Q: What is the target?

A: It is a GNAT family N-acetyltransferase from Micrococcales, possibly one domain of a larger protein.

Q: And the site?

A: It is a largely nonpolar surface of helices, loops and a little strand, with some charged residues. The binder, an 83-residue minibinder, meets it with two helices. All structures and binding effects here are computed predictions, not experimental results.

Q: Here is the target sequence: MRTLVLPDAIHHSSWLECAAEFDGAHRDGAGGEDWSLADLKDPAAFRAFVAELLAAALPETVQKPGYVPCTYLWITDGQAVVGSLAIRHELNDFLFNEGGHIGYSVRPSARRRGHAARALKEAVPIARALKISPLLLTCDEDNPGSRATIEKNGGVLEDVRNGKRRYWIPTE

And the starting binder: MDDDDRRRRRRRRRRRRLRRLDRELEKDLNELFQDYLNLLMNDDPTEAEWKKLEEVKPELREKYREYRAIRDALNAEEEEEER

Co-folded model of the target and the binder:
Amino acid sequence: MRTLVLPDAIHHSSWLECAAEFDGAHRDGAGGEDWSLADLKDPAAFRAFVAELLAAALPETVQKPGYVPCTYLWITDGQAVVGSLAIRHELNDFLFNEGGHIGYSVRPSARRRGHAARALKEAVPIARALKISPLLLTCDEDNPGSRATIEKNGGVLEDVRNGKRRYWIPTE
Amino acid sequence: MDDDDRRRRRRRRRRRRLRRLDRELEKDLNELFQDYLNLLMNDDPTEAEWKKLEEVKPELREKYREYRAIRDALNAEEEEEER
Repeated sequence: MRTLVLPDAIHHSSWLECAAEFDGAHRDGAGGEDWSLADLKDPAAFRAFVAELLAAALPETVQKPGYVPCTYLWITDGQAVVGSLAIRHELNDFLFNEGGHIGYSVRPSARRRGHAARALKEAVPIARALKISPLLLTCDEDNPGSRATIEKNGGVLEDVRNGKRRYWIPTE
Repeated sequence: MDDDDRRRRRRRRRRRRLRRLDRELEKDLNELFQDYLNLLMNDDPTEAEWKKLEEVKPELREKYREYRAIRDALNAEEEEEER
């Protein structure tokens, strides 16, 4: 059963509950930095946000300096949205040194249930189809959950930069 | 029926049409992106599947452009209503 889904407005209420649980903390992989949660309560605004996330995969839509084409996905547990995962199609300087190809986050109440590890496992073949080889993942040195997730998925440590452990997963 | 009533009725009809098109394009866009994701999630794609993946991108771009045009028109209707 697949954990990763494309953004879809059918999940509006569940997505809002997930995002609110972070209580303002950074939601790596969620996108939508220009949208407030208050604005996204409006169904028309939410549909526009979903369309924006989907379109981010197209290079022609990338208009901001420092942004790269990106495939945004939501992590689900049944009908519930429990997190986000983004696959950046290429690495700029920041992503190469700190952000990696994949950013992800899981809502606090759903952590330590294997959701992130399953989502990452599902993302590897998607990255292969996007011609990403090898796949760069990073985590903070003091984040044992993310470290375990990456290593469980076959990450091989290259180095540490700016407090980030940098791992490569072969995708071929 | 005076001119103001006729104008209000025309605006309501236009808004209803725009909202219908918005929902139809959103549905088409979601379906097209689901096709795209299914192609991306294939572990061992054939050469034909790789070609199809590249062909779907311009279709996605055109559909998104149409959707944005409808969104812009709805925003313009809201601005007129607030005056």

Each trial edits the working design, the best binder so far, and is compared with it. What does F33M, in the binder's first helix, do?

A: It is predicted to be damaging. F33 lies against the target's L54 and A55, and with methionine the complex has no reliable placement. A flexible chain may be a poor substitute for the broad ring. F33 stays.

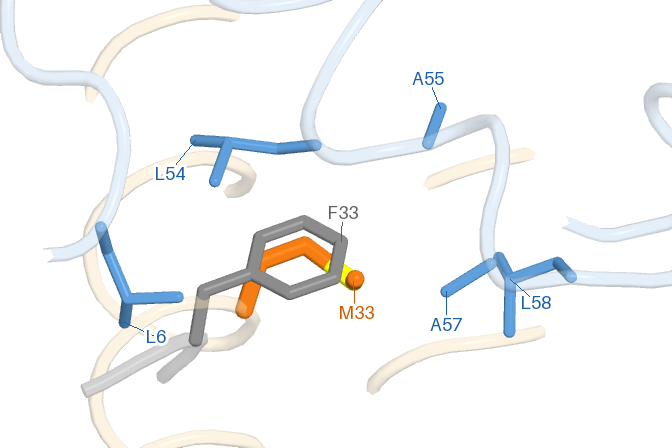
F33M near the target's L54, A55 and L58, with the old side chain gray, the new one orange and target residues blue. The close-ups each come from a single predicted structure, whose polar contacts are dashed; a bond that most other predictions lack is treated as absent in the text.

Q: What about D43E, in a loop, with Y64L in the second helix?

A: The pair is predicted to be damaging and is dropped. D43 only grazes the target's P125, while Y64 rests on its A55. The variant's position is uncertain, and neither edit can be singled out.

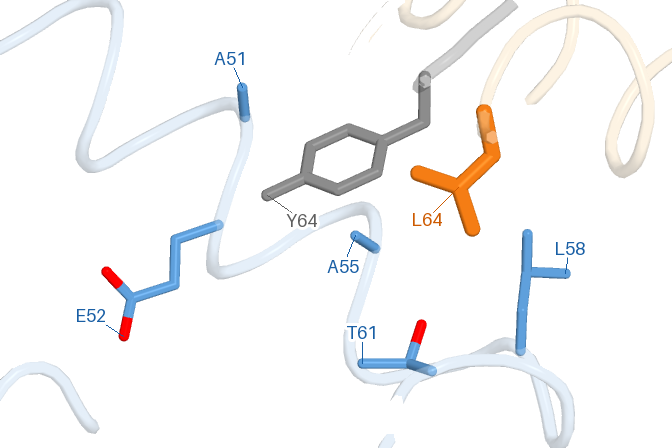
Y64L with the target's A51, A55, L58 and T61.

Q: And M41F, late in the first helix?

A: This edit is predicted to be damaging. M41 touches the target's R2 and I126, whereas the variant finds no dependable fit. Perhaps a rigid ring cannot settle where a pliable chain does. Methionine remains.

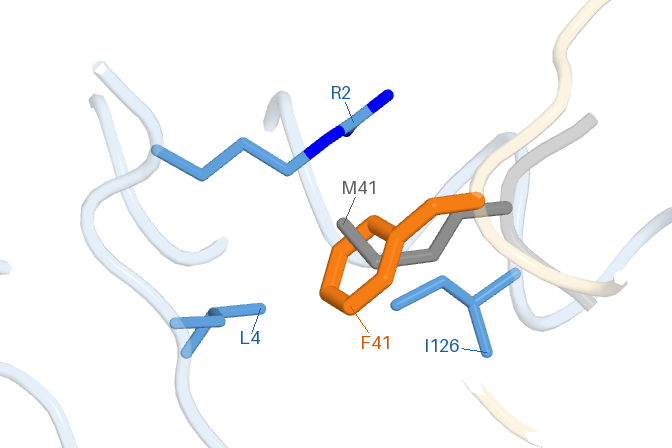
M41F beside the target's R2, L4 and I126.

Q: How does L60F, in the second helix, fare?

A: The prediction is that it is damaging, so it is discarded. L60 makes a nonpolar contact with the target's L58. Phenylalanine may be too bulky there, though the modelled complex is too uncertain to show it.

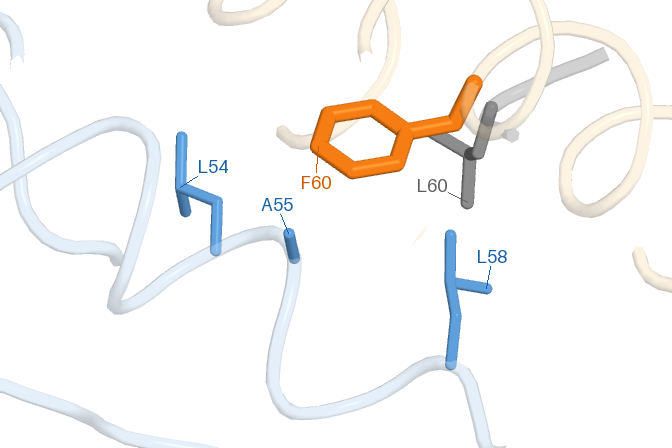
L60F near the target's L54, A55 and L58.

Q: What comes of L37F, in the first helix?

A: It is predicted to be strongly advantageous. L37 touches the target's L6 and L73; phenylalanine keeps both and also reaches I126. The larger ring probably fills this hydrophobic space more completely. L37F enters the working design.

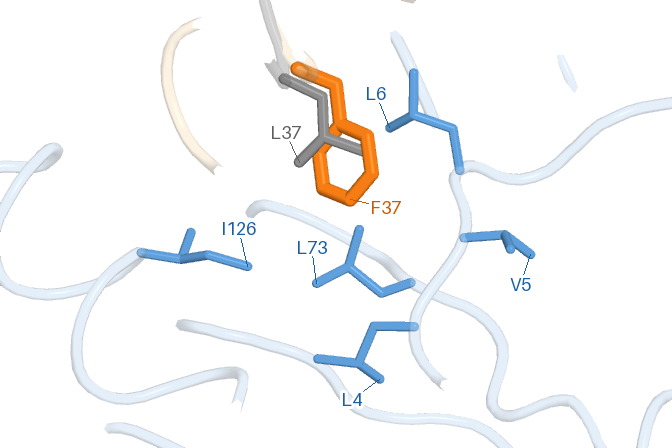
L37F among the target's L4, V5, L6, L73 and I126.

Q: What about E26D with L29A, both in the first helix?

A: Together they are predicted to be severely damaging, and both are rejected. E26 forms a salt bridge with the target's R47, and L29 brushes its A51. The shorter aspartate might miss R47, but the variant has no trustworthy placement and either edit could be responsible.

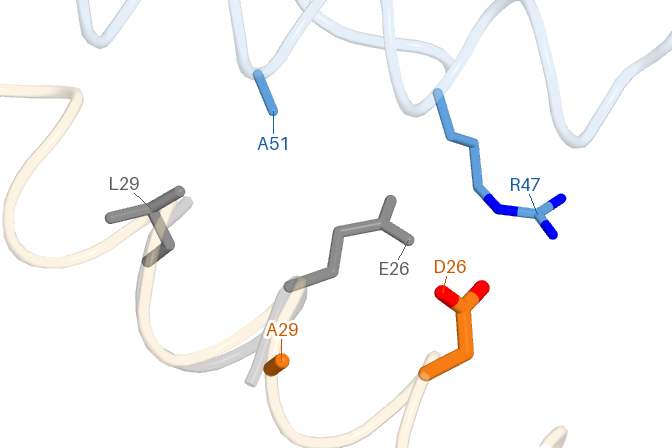
E26D and L29A, overlaid on the earlier design's pose, with the target's R47 and A51.

Q: And L60P?

A: Proline is predicted to be very damaging here. Leucine's contact with the target's L58 dwindles to a graze. Proline also lacks the backbone hydrogen that a helix uses for bonding, so it may distort the second helix. L60 is kept.

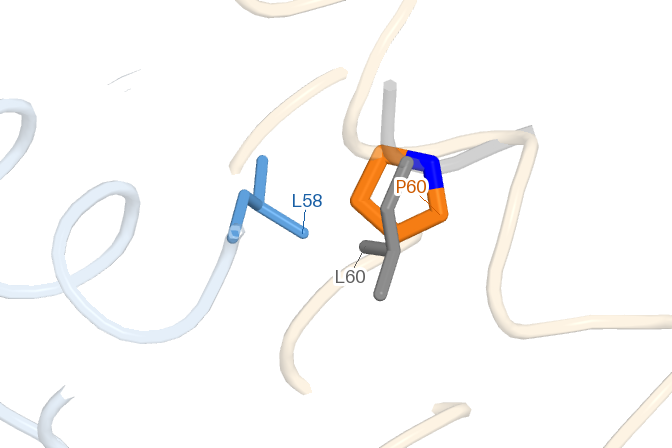
L60P opposite the target's L58.

Q: What happens with L40F and M41L in the first helix?

A: The combination is predicted to be highly damaging and is set aside. L40 nestles against the target's I126, A129 and L130, with M41 alongside at R2 and I126. Crowding is plausible, but no reliable arrangement emerges and the two effects cannot be separated.

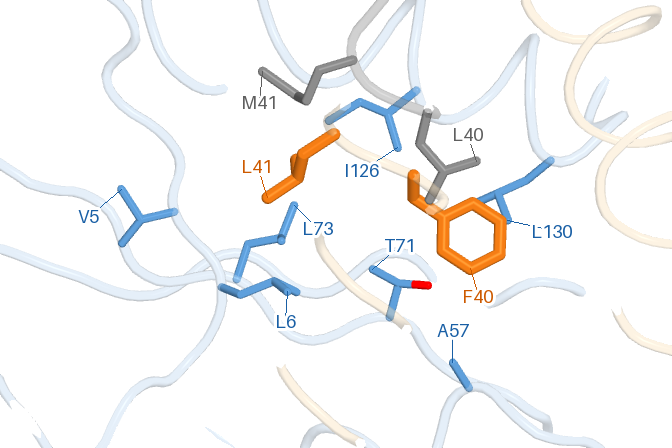
L40F and M41L, overlaid on the earlier design's pose, near the target's L6, L73, I126 and L130.

Q: How about Q34N, in the first helix, with Y64V?

A: These too are predicted to be severely damaging, so neither is kept. Q34 touches the target's L6, and Y64 now covers its A55 and T61. Both replacements are shorter and may fall out of reach, although the uncertain model cannot say which matters.

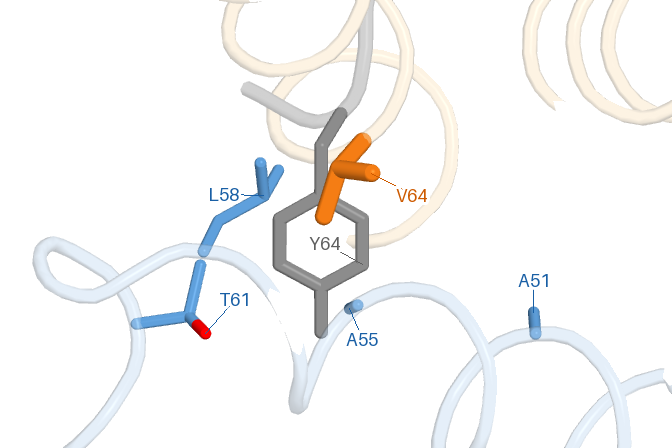
Y64V with the target's A51, A55, L58 and T61.

Q: What does F33I do?

A: It is predicted to be strongly damaging. In the working design F33 spans the target's L54, A55 and L58; with isoleucine, the binder's placement becomes doubtful. Taken with the methionine result, this suggests that hydrophobicity alone cannot replace the ring. F33 stays.

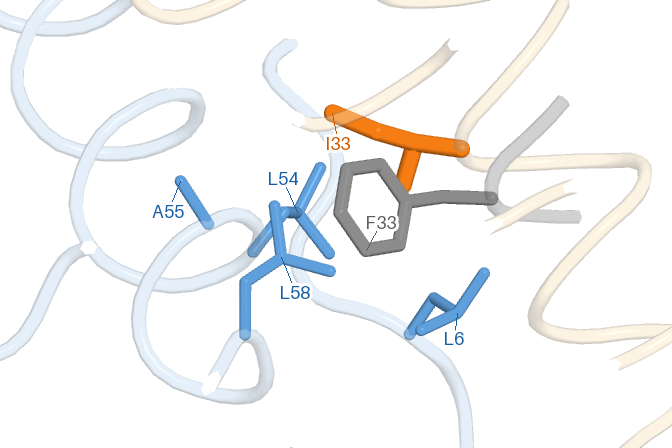
F33I near the target's L6, L54, A55 and L58.

Q: And N30Q, in the first helix?

A: That edit is predicted to be advantageous and is carried forward. N30 makes only faint contact with the target's L54. Glutamine hydrogen-bonds to the backbone of the target's P7 and lies against D8, so one extra methylene apparently brings the amide within reach of this loop.

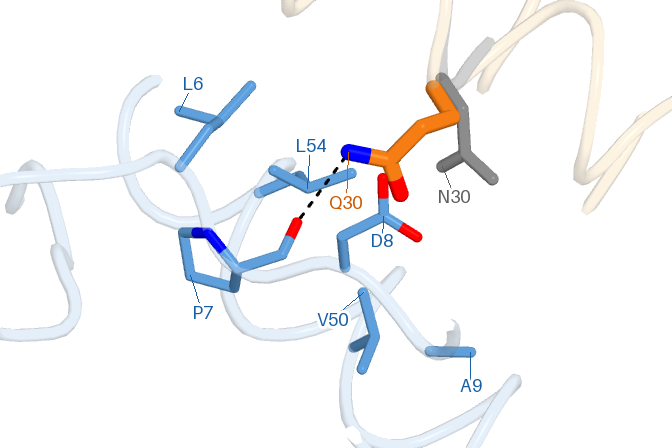
N30Q beside the target's P7, D8 and L54.

Q: What about M41E?

A: It is predicted to be tolerated, with no real change. Glutamate keeps methionine's contacts with the target's R2 and I126 and adds a salt bridge to R2. Meanwhile the binder's F37 loses contact with the target's V5, which may offset the gain. The edit is not adopted.

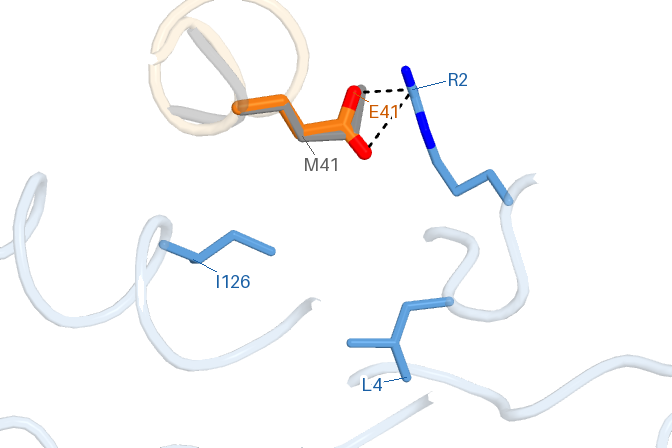
M41E with the target's R2, L4 and I126.

Q: How does R61I, in the second helix, turn out?

A: It too is predicted to be tolerated, and the working design is unchanged. R61 touches the target's L58 and forms a salt bridge with its E60; isoleucine merely touches E60. Elsewhere, the binder's D22 gains a salt bridge to the target's R47, and Y64 reaches the target's A51, possibly compensating.

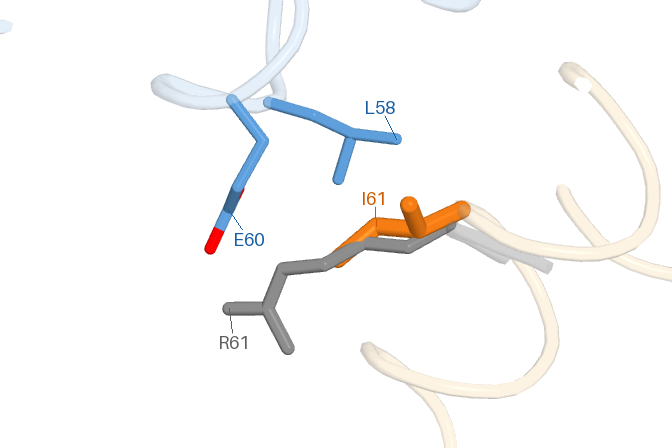
R61I near the target's L58 and E60.

Q: What of D22S, in the first helix, with M41Q?

A: The pair is predicted to be advantageous, and both join the working design. Neither aspartate nor serine at 22 has a lasting target contact, and glutamine touches the target's R2 and I126 as methionine does. The contacts do not explain the gain, and neither edit can take sole credit.

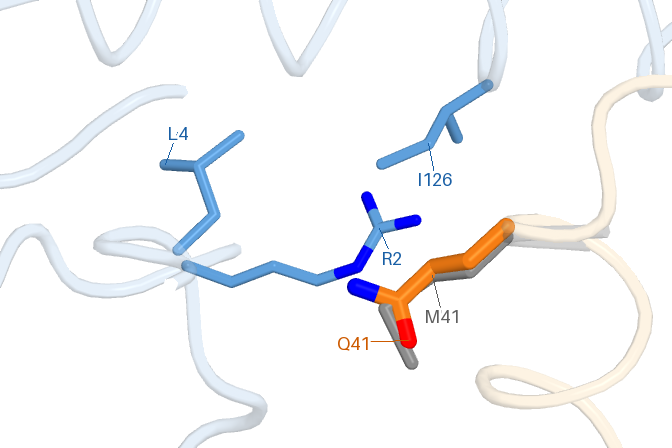
M41Q with the target's R2, L4 and I126.

Q: And R6P, near the start of the binder's first helix?

A: Proline here is predicted to be tolerated, leaving things about level. Neither residue engages the target steadily, and any helix distortion probably stays clear of the interface. It is not carried forward.

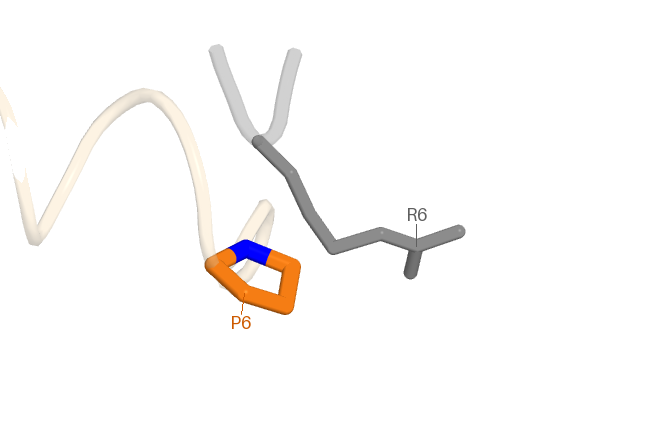
R6P, with no target residue close enough to be drawn.

Q: What about R8G, in the same stretch?

A: The edit is predicted to be neutral and is not taken up. Neither arginine nor glycine holds a contact with the target, so the interface has little to lose.

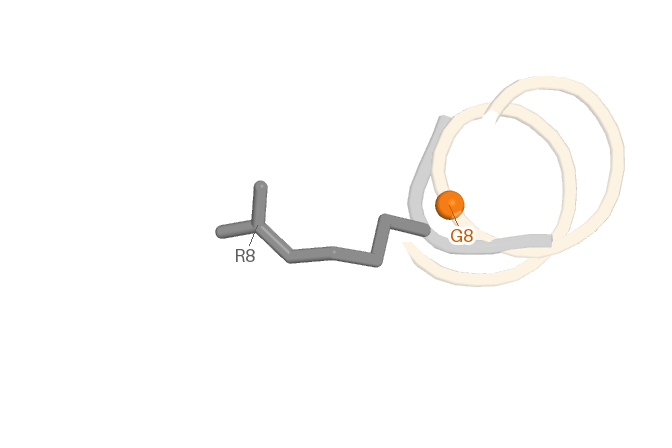
R8G, with no target residue near enough to be shown.

Q: Which design is best overall?

A: The one carrying D22S, N30Q, L37F and M41Q. It is predicted to be far better than the start, and its interface is modelled with confidence.

Its sequence is: MDDDDRRRRRRRRRRRRLRRLSRELEKDLQELFQDYFNLLQNDDPTEAEWKKLEEVKPELREKYREYRAIRDALNAEEEEEER

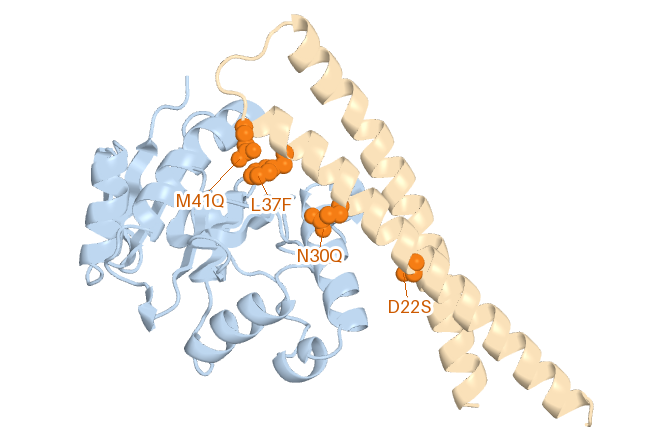
The whole final complex, with the target pale blue, the binder pale orange and the side chains that differ from the start as orange spheres.

Q: So what does this target want from a binder?

A: The predictions favor a hydrophobic core with two aromatic rings: F33 against the target's L54, A55 and L58, and F37 against its V5, L6, L73 and I126. Leucine suits position 60, opposite the target's L58. Around that core, they favor glutamine at 30, reaching the backbone of the target's P7, and a slender, flexible chain at 41, which can be polar.

The best design also keeps E26 paired with the target's R47, Q34 on its L6, L40 on its I126, A129 and L130, and Y64 on its A55 and T61. These positions are altered only in paired edits, so their individual needs are less certain. The binder's W50 and Y67 add contacts but are untested.

The predictions argue against methionine or isoleucine at 33, phenylalanine at 41 or 60, and proline at 60. They give little reason to chase salt bridges at 41 or 61, where gaining or losing one leaves the design about level.